The target is the preprotein translocase subunit YajC from Mesorhizobium, or possibly one domain of it. YajC is a small accessory protein of the bacterial Sec secretion machinery. The binder is a nanobody, a single antibody domain that reaches its target mainly through three loops, CDR1, CDR2 and CDR3. Everything below is computed, the structures as well as the verdicts on binding, and nothing has been measured. Residues are numbered sequentially along each chain as shown.

Target sequence: MARDIGVGDEVALVVTILKQLGNGRASVSIPSYHFPFSIEPPAKAKRGDTHPITGQITSVDDDAGKVTVKIGGLVTVDSDTVTVLKKYRPPMRRTLPRDPPT

Starting design: QVQLQESGGGLVQAGGSLRLSCAASGGLYTNHVMGWFRQAPGKEREFVAASSRKTGSTYYADSVRGRFTISRDNAKNTVYLEMNSLKPEDTAVYYCAALLGLTEPTDDPKKYHFWGQGTQVTVSS

Structure prediction before any mutation:
Amino acid sequence: MARDIGVGDEVALVVTILKQLGNGRASVSIPSYHFPFSIEPPAKAKRGDTHPITGQITSVDDDAGKVTVKIGGLVTVDSDTVTVLKKYRPPMRRTLPRDPPT
Amino acid sequence: QVQLQESGGGLVQAGGSLRLSCAASGGLYTNHVMGWFRQAPGKEREFVAASSRKTGSTYYADSVRGRFTISRDNAKNTVYLEMNSLKPEDTAVYYCAALLGLTEPTDDPKKYHFWGQGTQVTVSS
Repeated sequence: MARDIGVGDEVALVVTILKQLGNGRASVSIPSYHFPFSIEPPAKAKRGDTHPITGQITSVDDDAGKVTVKIGGLVTVDSDTVTVLKKYRPPMRRTLPRDPPT
Repeated sequence: QVQLQESGGGLVQAGGSLRLSCAASGGLYTNHVMGWFRQAPGKEREFVAASSRKTGSTYYADSVRGRFTISRDNAKNTVYLEMNSLKPEDTAVYYCAALLGLTEPTDDPKKYHFWGQGTQVTVSS
């Protein structure tokens, strides 16, 4: 069966702005992720605003219902909190021409 | 980038029906809310209806409940708004919008992350 989320997929994570930091970044909450994270905030961001960040799936843990997304750093989140934006398409491989049977 | 394209607007007599479509190109394959807003001249954009891809739940503004039906075709990444028993008060530009993440629909248009260009619906008396 095809998976909804696969390694290499481009996904969106929606974060919530918590507060501005003194270095031009903002602290955010990421659903199902319980560690500090910061971003360069969108213009005129306010506390409580939601903002989608894009990243790529680097691993899928079906047993745990988790995925890992690269968004600068790696974050592991519940799979139902991401939105797949683009399915990964592997590059077409060159194959050697078939030899005719002799 | 996700792009939303509305179609199906037009001129219809009161009591008539229209079906709006919103096709999402380039994404939205999982967890999101798709919704419809409308804006009449001189008025603020108002919530009409929404559908959650994750739960299949549907939501309607009181002014359209029982007359409008939102539905979804996930294979086409398309959401529809069937509008029946149309009234002159339904005249507006109708906008499709997408709200990403595992969230509930909201009637606040500032919370939605992507928008279509709009399609005009005009209901004559």

In the starting model, CDR1 lies along a target strand running through T83, V84, L85 and K86. Much of the contact is backbone to backbone: the binder's L28 and Y29 each make a backbone H-bond with the target's V84, and N31 makes one to T83. Side chains add to this. Y29 packs against V84 and L85, T30 reaches the backbone of V82 and V84, and N31 reaches the backbone of D80 and V82. From the other side, H113 in CDR3 packs against V14 and P52 and H-bonds to T50. The neighborhood is mixed in charge, with the basic residues R3, K86, K87 and R89 and the acidic residues D4 and D80.

## Round 1: G26E and H32N

This round changes two CDR1 residues, G26E and H32N. The pair underperforms the template in silico, so the starting design stays. Before the change, G26 only grazes L85 and H32 only grazes T83, so little is lost directly. The model does not settle either new side chain at the interface, and the contacts leave the predicted loss unexplained.

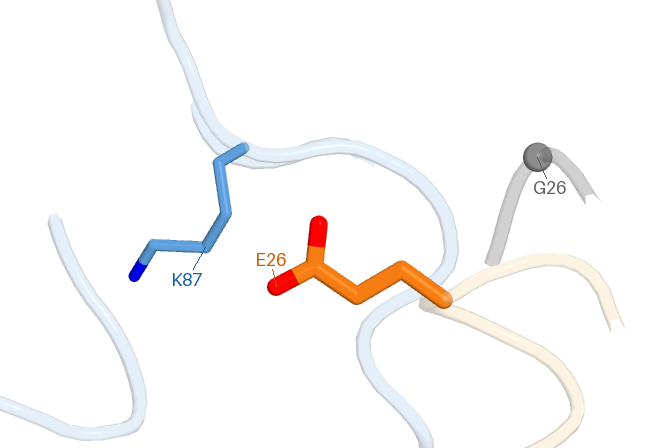
G26E, laid onto the earlier design's pose, with the target's K87; the old side chain is gray, the new one orange and the target residue blue. Only one of the repeated predictions is pictured each time, with dashes for its possible hydrogen bonds; a bond that most other predictions lack is treated as absent in the text.

## Round 2: L28D

A single change, L28D, puts an acid in the middle of CDR1. It is expected to hurt binding, and the template is kept. L28 contributes a backbone H-bond with V84, while the model gives D28 no reliable placement. One plausible reason is that a charged side chain replaces a greasy one beside V84 and L85 without finding a dependable partner in this pose.

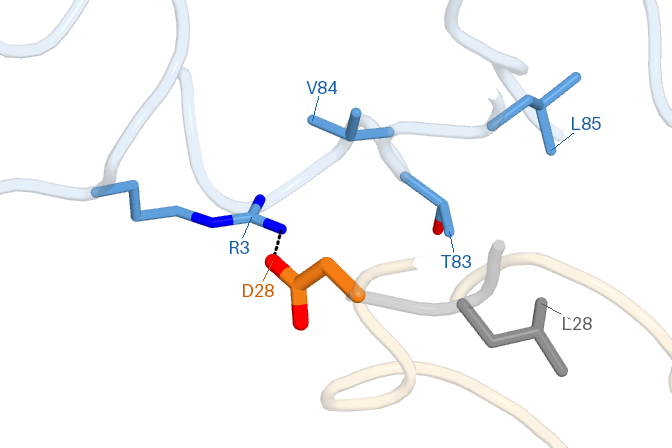
L28D, with R3, T83, V84 and L85 of the target.

## Round 3: Y29I

Here the change is Y29I, also in CDR1. Computed binding goes down, and the starting design remains the template. Y29 bonds through its backbone to V84 and lays its ring against V84 and L85. Isoleucine is greasy too, but it is smaller and has no ring, so it probably covers less of that surface. Its own position is not predicted with confidence.

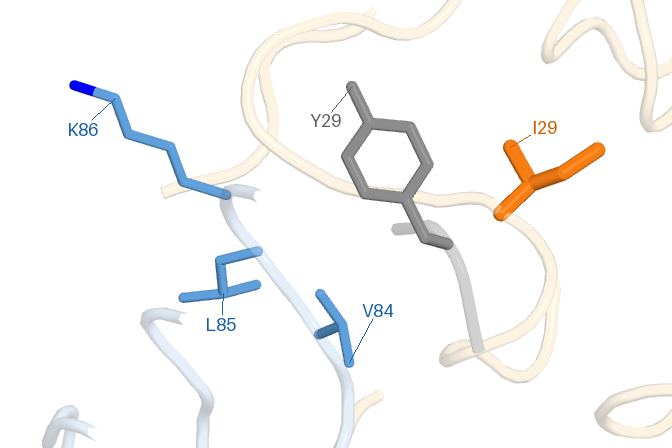
Y29I, laid onto the earlier design's pose, with V84, L85 and K86 of the target.

## Round 4: G26E, L28D and Y29I

Three neighboring CDR1 changes arrive together: G26E, L28D and Y29I. The combination comes out behind in the prediction and is not carried forward. It gives up the packing of Y29 on V84 and L85, and none of the three new residues is placed reliably. L28D and Y29I each fall behind alone as well, which fits this result, but the share owed to G26E cannot be separated.

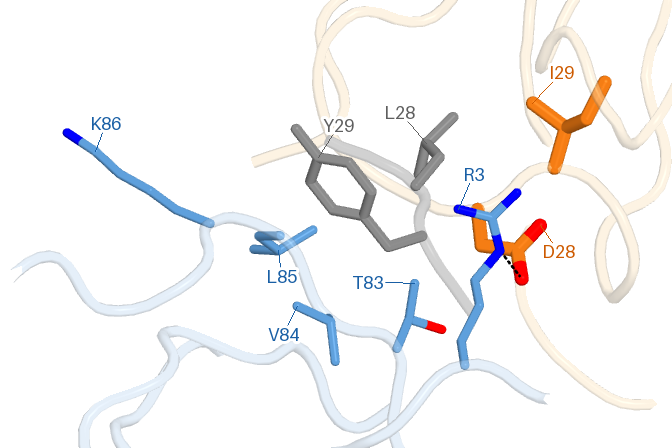
L28D and Y29I, with R3, T83, V84, L85 and K86 of the target.

## Round 5: L28F, Y29T and G101D

This round makes two changes in CDR1, L28F and Y29T, and one in CDR3, G101D. A predicted loss follows, and the template does not move. Threonine is much smaller than tyrosine and has no ring to lay on V84 and L85, which may be part of the cost. G101 starts with only glancing contact to V14, T81 and T83. With three changes at once and no confident placement for any of them, the blame cannot be assigned.

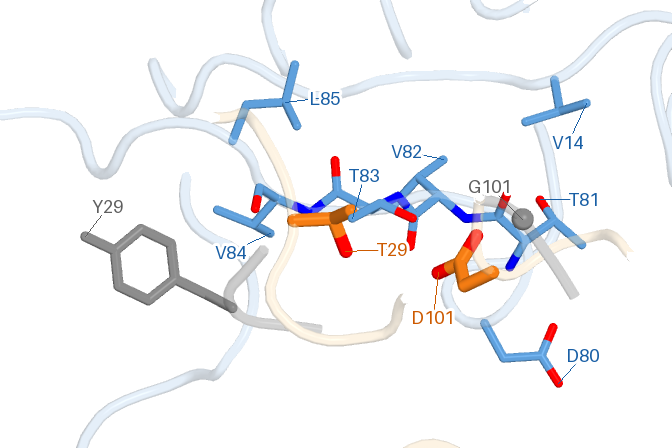
Y29T and G101D, laid onto the earlier design's pose, with V14, D80, T81, V82, T83, V84 and L85 of the target.

## Round 6: Y29F

Y29F removes only the hydroxyl from the tyrosine and keeps the ring. Even so, it underperforms in silico, and the starting design stays. The tyrosine's listed contacts are its backbone H-bond with V84 and its packing on V84 and L85, none of which obviously needs the hydroxyl. The contacts therefore do not explain the result, and the phenylalanine's own pose is uncertain.

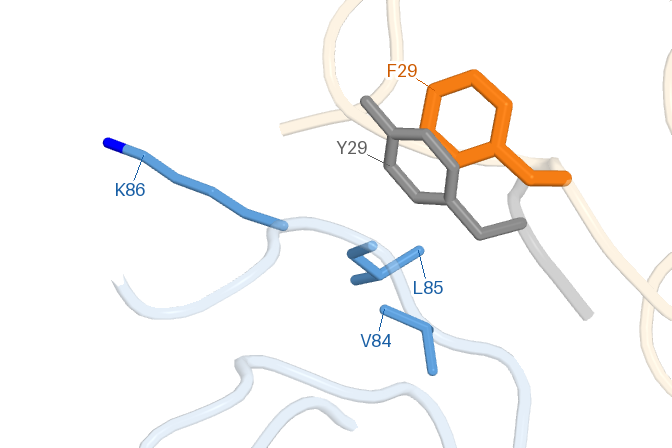
Y29F, with V84, L85 and K86 of the target.

## Round 7: G26E, L28D and H32N

The three CDR1 changes here are G26E, L28D and H32N. Together they come out ahead in the prediction and become the new template. The whole pose shifts. E26 now packs on K86, N32 H-bonds to T83 and packs on it, and D28 keeps the backbone H-bond with V84 that L28 made. Y29 lets go of V84 and L85 and packs on T83 instead, where L100 of CDR3 joins it. Opposite charges at E26 and K86 probably help. Neither L28D alone nor G26E with H32N does well on the starting design, so the gain belongs to the set.

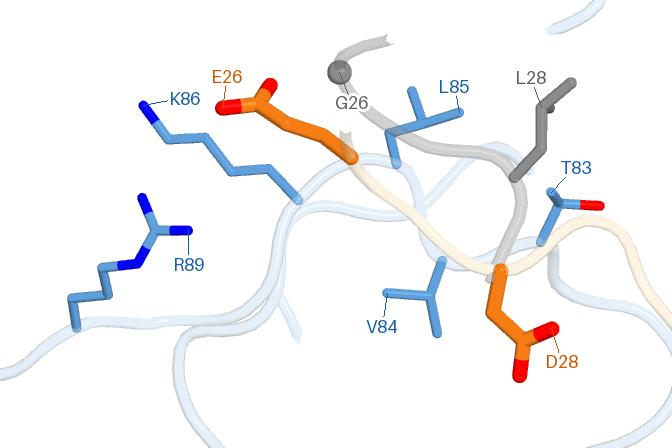
L28D and G26E, with T83, V84, L85, K86 and R89 of the target.

## Round 8: N32L and G101Y

On the new template, N32L in CDR1 is paired with G101Y in CDR3. The pair falls far behind in the prediction, so the template keeps N32 and G101. N32 had been H-bonding to T83, and a leucine side chain cannot H-bond, which likely contributes. G101 only grazes V14, and tyrosine is far bulkier. Neither newcomer is confidently placed, and the two effects cannot be told apart.

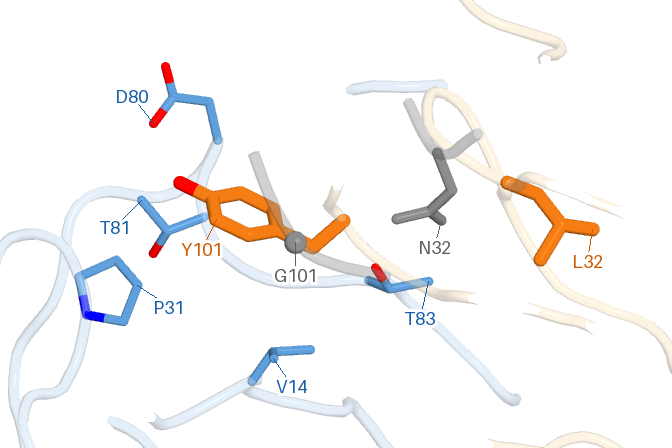
G101Y and N32L, with V14, P31, D80, T81 and T83 of the target.

## Round 9: G27R

One change, G27R, places a long basic side chain in CDR1. Computed binding goes down by a wide margin, and the change is dropped. In the template, G27 makes a backbone H-bond with L85, and the model shows no dependable position for the arginine. A likely factor is its positive charge, which arrives close to the target's K86.

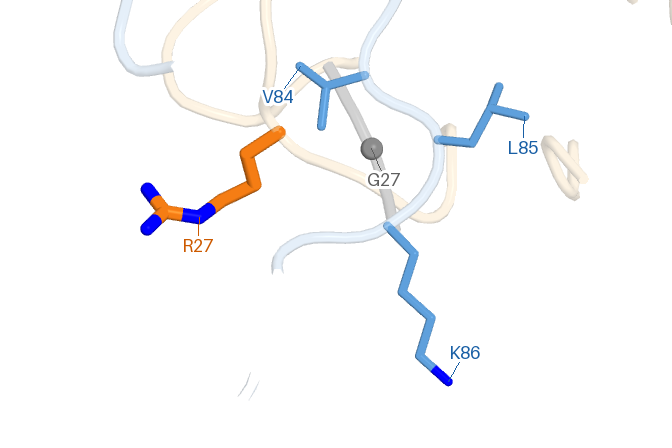
G27R, laid onto the earlier design's pose, with V84, L85 and K86 of the target.

## Round 10: Y29I

Y29I now meets the shifted pose, in which Y29 packs on T83 rather than on V84 and L85. This time the change outperforms the template in silico and is carried forward. I29 keeps the packing on T83. Nearby, D28 gains a salt bridge with R3, packs on V84 and adds a side-chain H-bond to that residue's backbone. The price is G27's backbone H-bond with L85 and N31's H-bond to the backbone of D80. The new charge pairing at D28 is a reasonable explanation for the gain, since I29 itself touches nothing new.

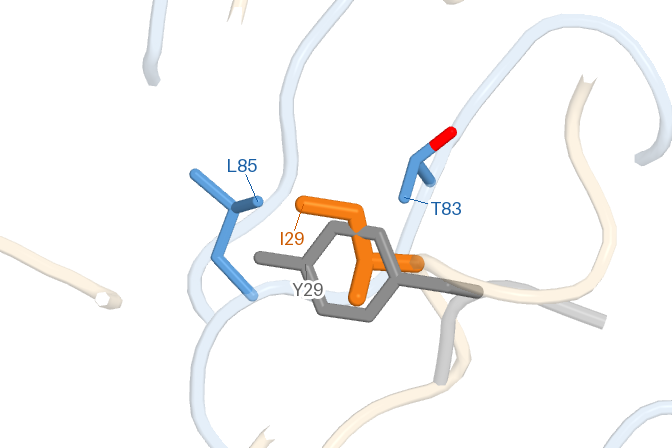
Y29I, with T83 and L85 of the target.

## Round 11: E26L and L100I

This round changes E26L in CDR1 and L100I in CDR3. The pair is expected to hurt badly, and the template stands. E26 packs on K86 and forms a salt bridge with R89; leucine has no charge to offer either of these basic residues, which probably matters. L100 packs on V14 and T83, and isoleucine is a close relative with a different shape. Both replacements lack a confident pose, and their effects stay entangled.

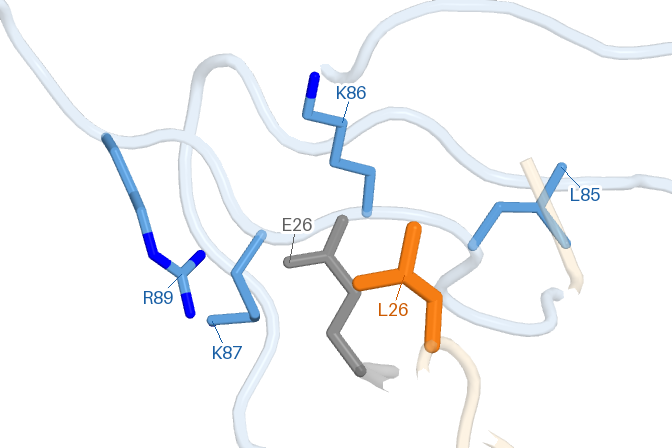
E26L, with L85, K86, K87 and R89 of the target.

## Round 12: E26Q and D28G

E26Q and D28G together remove both acids from CDR1. The result is a large predicted loss, and neither change is kept. Q26 still packs on K86 but no longer has the salt bridge with R89. G28 gives up the salt bridge with R3 and the bonds to V84, and is left just grazing T83. Losing two negative charges opposite basic residues is the likely reason, though the pair does not show which one counts for more.

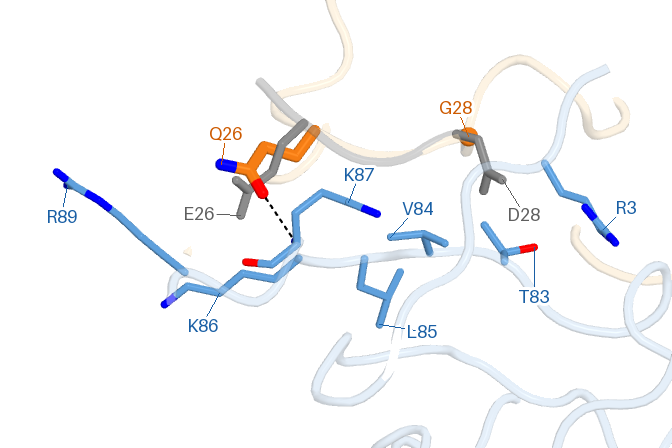
E26Q and D28G, with R3, T83, V84, L85, K86, K87 and R89 of the target.

## Round 13: D28V

D28V is made alone. It comes out behind in the prediction, and D28 remains in the template. The comparison is unusually clean: V28 retains the backbone H-bond with V84 and the packing on it, but loses the salt bridge with R3 and the side-chain H-bond to V84's backbone. I29 also stops packing on T83. The missing charge is the simplest explanation.

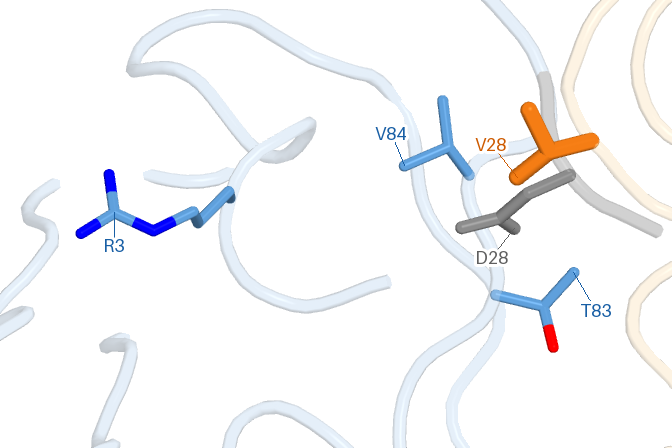
D28V, with R3, T83 and V84 of the target.

## Round 14: I29R and L100T

The changes are I29R in CDR1 and L100T in CDR3. The double variant lands far behind in silico, and the template is unchanged. Both original residues are greasy and pack on T83, with L100 also touching V14. Arginine brings a charge and threonine is smaller and more polar, so this shared packing is probably weakened. The model commits to a pose for neither, and their contributions cannot be split.

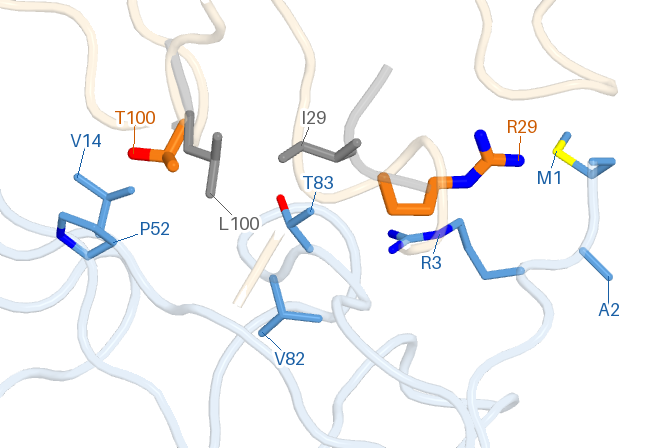
I29R and L100T, laid onto the earlier design's pose, with M1, A2, R3, V14, P52, V82 and T83 of the target.

## Round 15: G27L and D28V

G27L joins D28V, two adjacent changes in CDR1. Computed binding drops sharply, and the template holds. L27 does gain a backbone H-bond with L85, but the pose moves and much else goes: D28's salt bridge with R3, E26's with R89, N32's H-bond to T83 and I29's packing on T83. D28V already costs something alone, again consistent with a need for negative charge near R3. How much G27L adds is unclear.

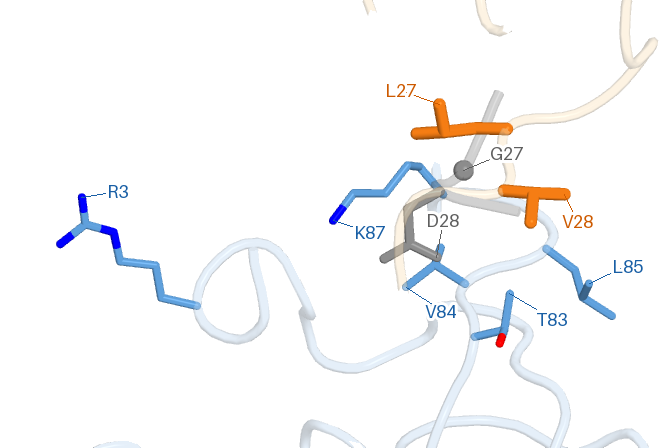
D28V and G27L, with R3, T83, V84, L85 and K87 of the target.

## Round 16: E26D, R53G and F114R

Three loops change at once: E26D in CDR1, R53G in CDR2 and F114R in CDR3. The trio is predicted to do far worse, and none of it is adopted. E26D keeps the charge on a shorter side chain, which may not reach K86 and R89 as well. R53 has only slight contact with D80. F114 packs on P52 and L85, a greasy contact that arginine would replace with charge. No variant residue is confidently posed, and the loss cannot be divided among them.

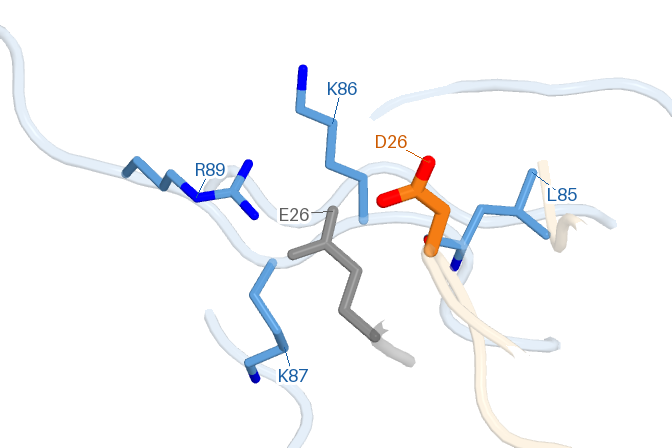
E26D, laid onto the earlier design's pose, with L85, K86, K87 and R89 of the target.

## Round 17: E26G and D28I

E26G and D28I again replace both CDR1 acids. The prediction puts this pair far behind, so E26 and D28 stay. The template's salt bridges with R89 and R3 depend on those two side chains, and neither glycine nor isoleucine carries a charge. That is the probable cause, although the new residues are not reliably placed and the two changes are not separated.

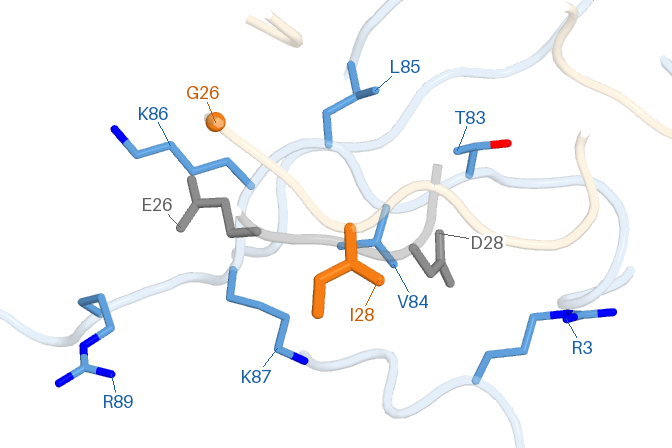
D28I and E26G, with R3, T83, V84, L85, K86, K87 and R89 of the target.

## Round 18: G27R and R53H

G27R in CDR1 is combined with R53H in CDR2. The pair is expected to help, and both changes enter the template. R27 comes only lightly near D4, and H53 has no lasting contact with the target. The clearer gains are at E26, which now packs on L85 and H-bonds to the backbone of K87, and at D28, which packs on T83. Against that, D28 loses its backbone H-bond with V84, I29 its packing on T83 and H113 its packing on T50. The contacts do not clearly account for the gain or show which change drives it.

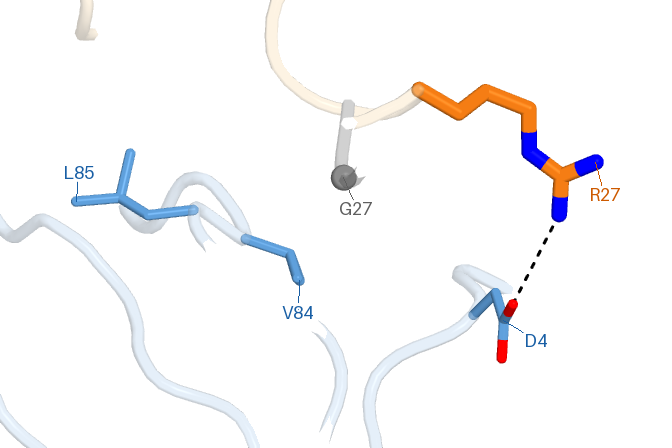
G27R, with D4, V84 and L85 of the target.

## Where the design ends up

The last template is the overall best, and it is predicted to bind far better than the starting design. It carries G26E, G27R, L28D, Y29I, H32N and R53H.

Final design: QVQLQESGGGLVQAGGSLRLSCAASERDITNNVMGWFRQAPGKEREFVAASSHKTGSTYYADSVRGRFTISRDNAKNTVYLEMNSLKPEDTAVYYCAALLGLTEPTDDPKKYHFWGQGTQVTVSS

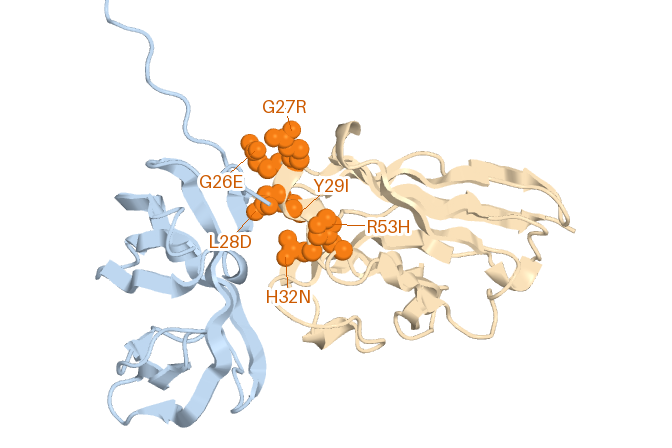
The whole final complex, with the target in pale blue, the binder in pale orange, and the side chains that differ from the start as orange spheres.

## What this target wants from a binder

The predictions favor negative charge in CDR1, facing the target's basic residues. At position 28 that means aspartate, which pairs with R3 and bonds to V84's backbone. Valine alone does worse there, and glycine, isoleucine and valine all fare badly in company. Aspartate is not sufficient, though: on the starting design it hurts alone and helps only alongside G26E and H32N. At position 26, glutamate suits the stretch from L85 to K87. Leucine, glutamine, aspartate and glycine all sit in heavily losing combinations, so the preference is consistent but never isolated.

Position 32 favors a side chain that can H-bond to T83. Asparagine does this in the final model, while leucine appears only in a losing pair. Position 29 depends on the pose: tyrosine is preferred while it packs on V84 and L85, isoleucine once the loop has shifted. Position 27 is just as dependent on its surroundings, since arginine hurts badly in one template and belongs to a winning pair in a later one. H53 has no steady contact, so its value is unproven.

In CDR3, the model keeps L100 on T83, H113 on V14, P52 and T50, and F114 on P52, while V2 in the framework packs on L85. Greasy or aromatic side chains look right at 100 and 114, though every change there came with others. It seems wise to avoid stripping the acids from CDR1, putting charge at 29 or 114, or filling G101, with the same doubt about shared blame. A change that fails in one pose can merit another look after the loop moves.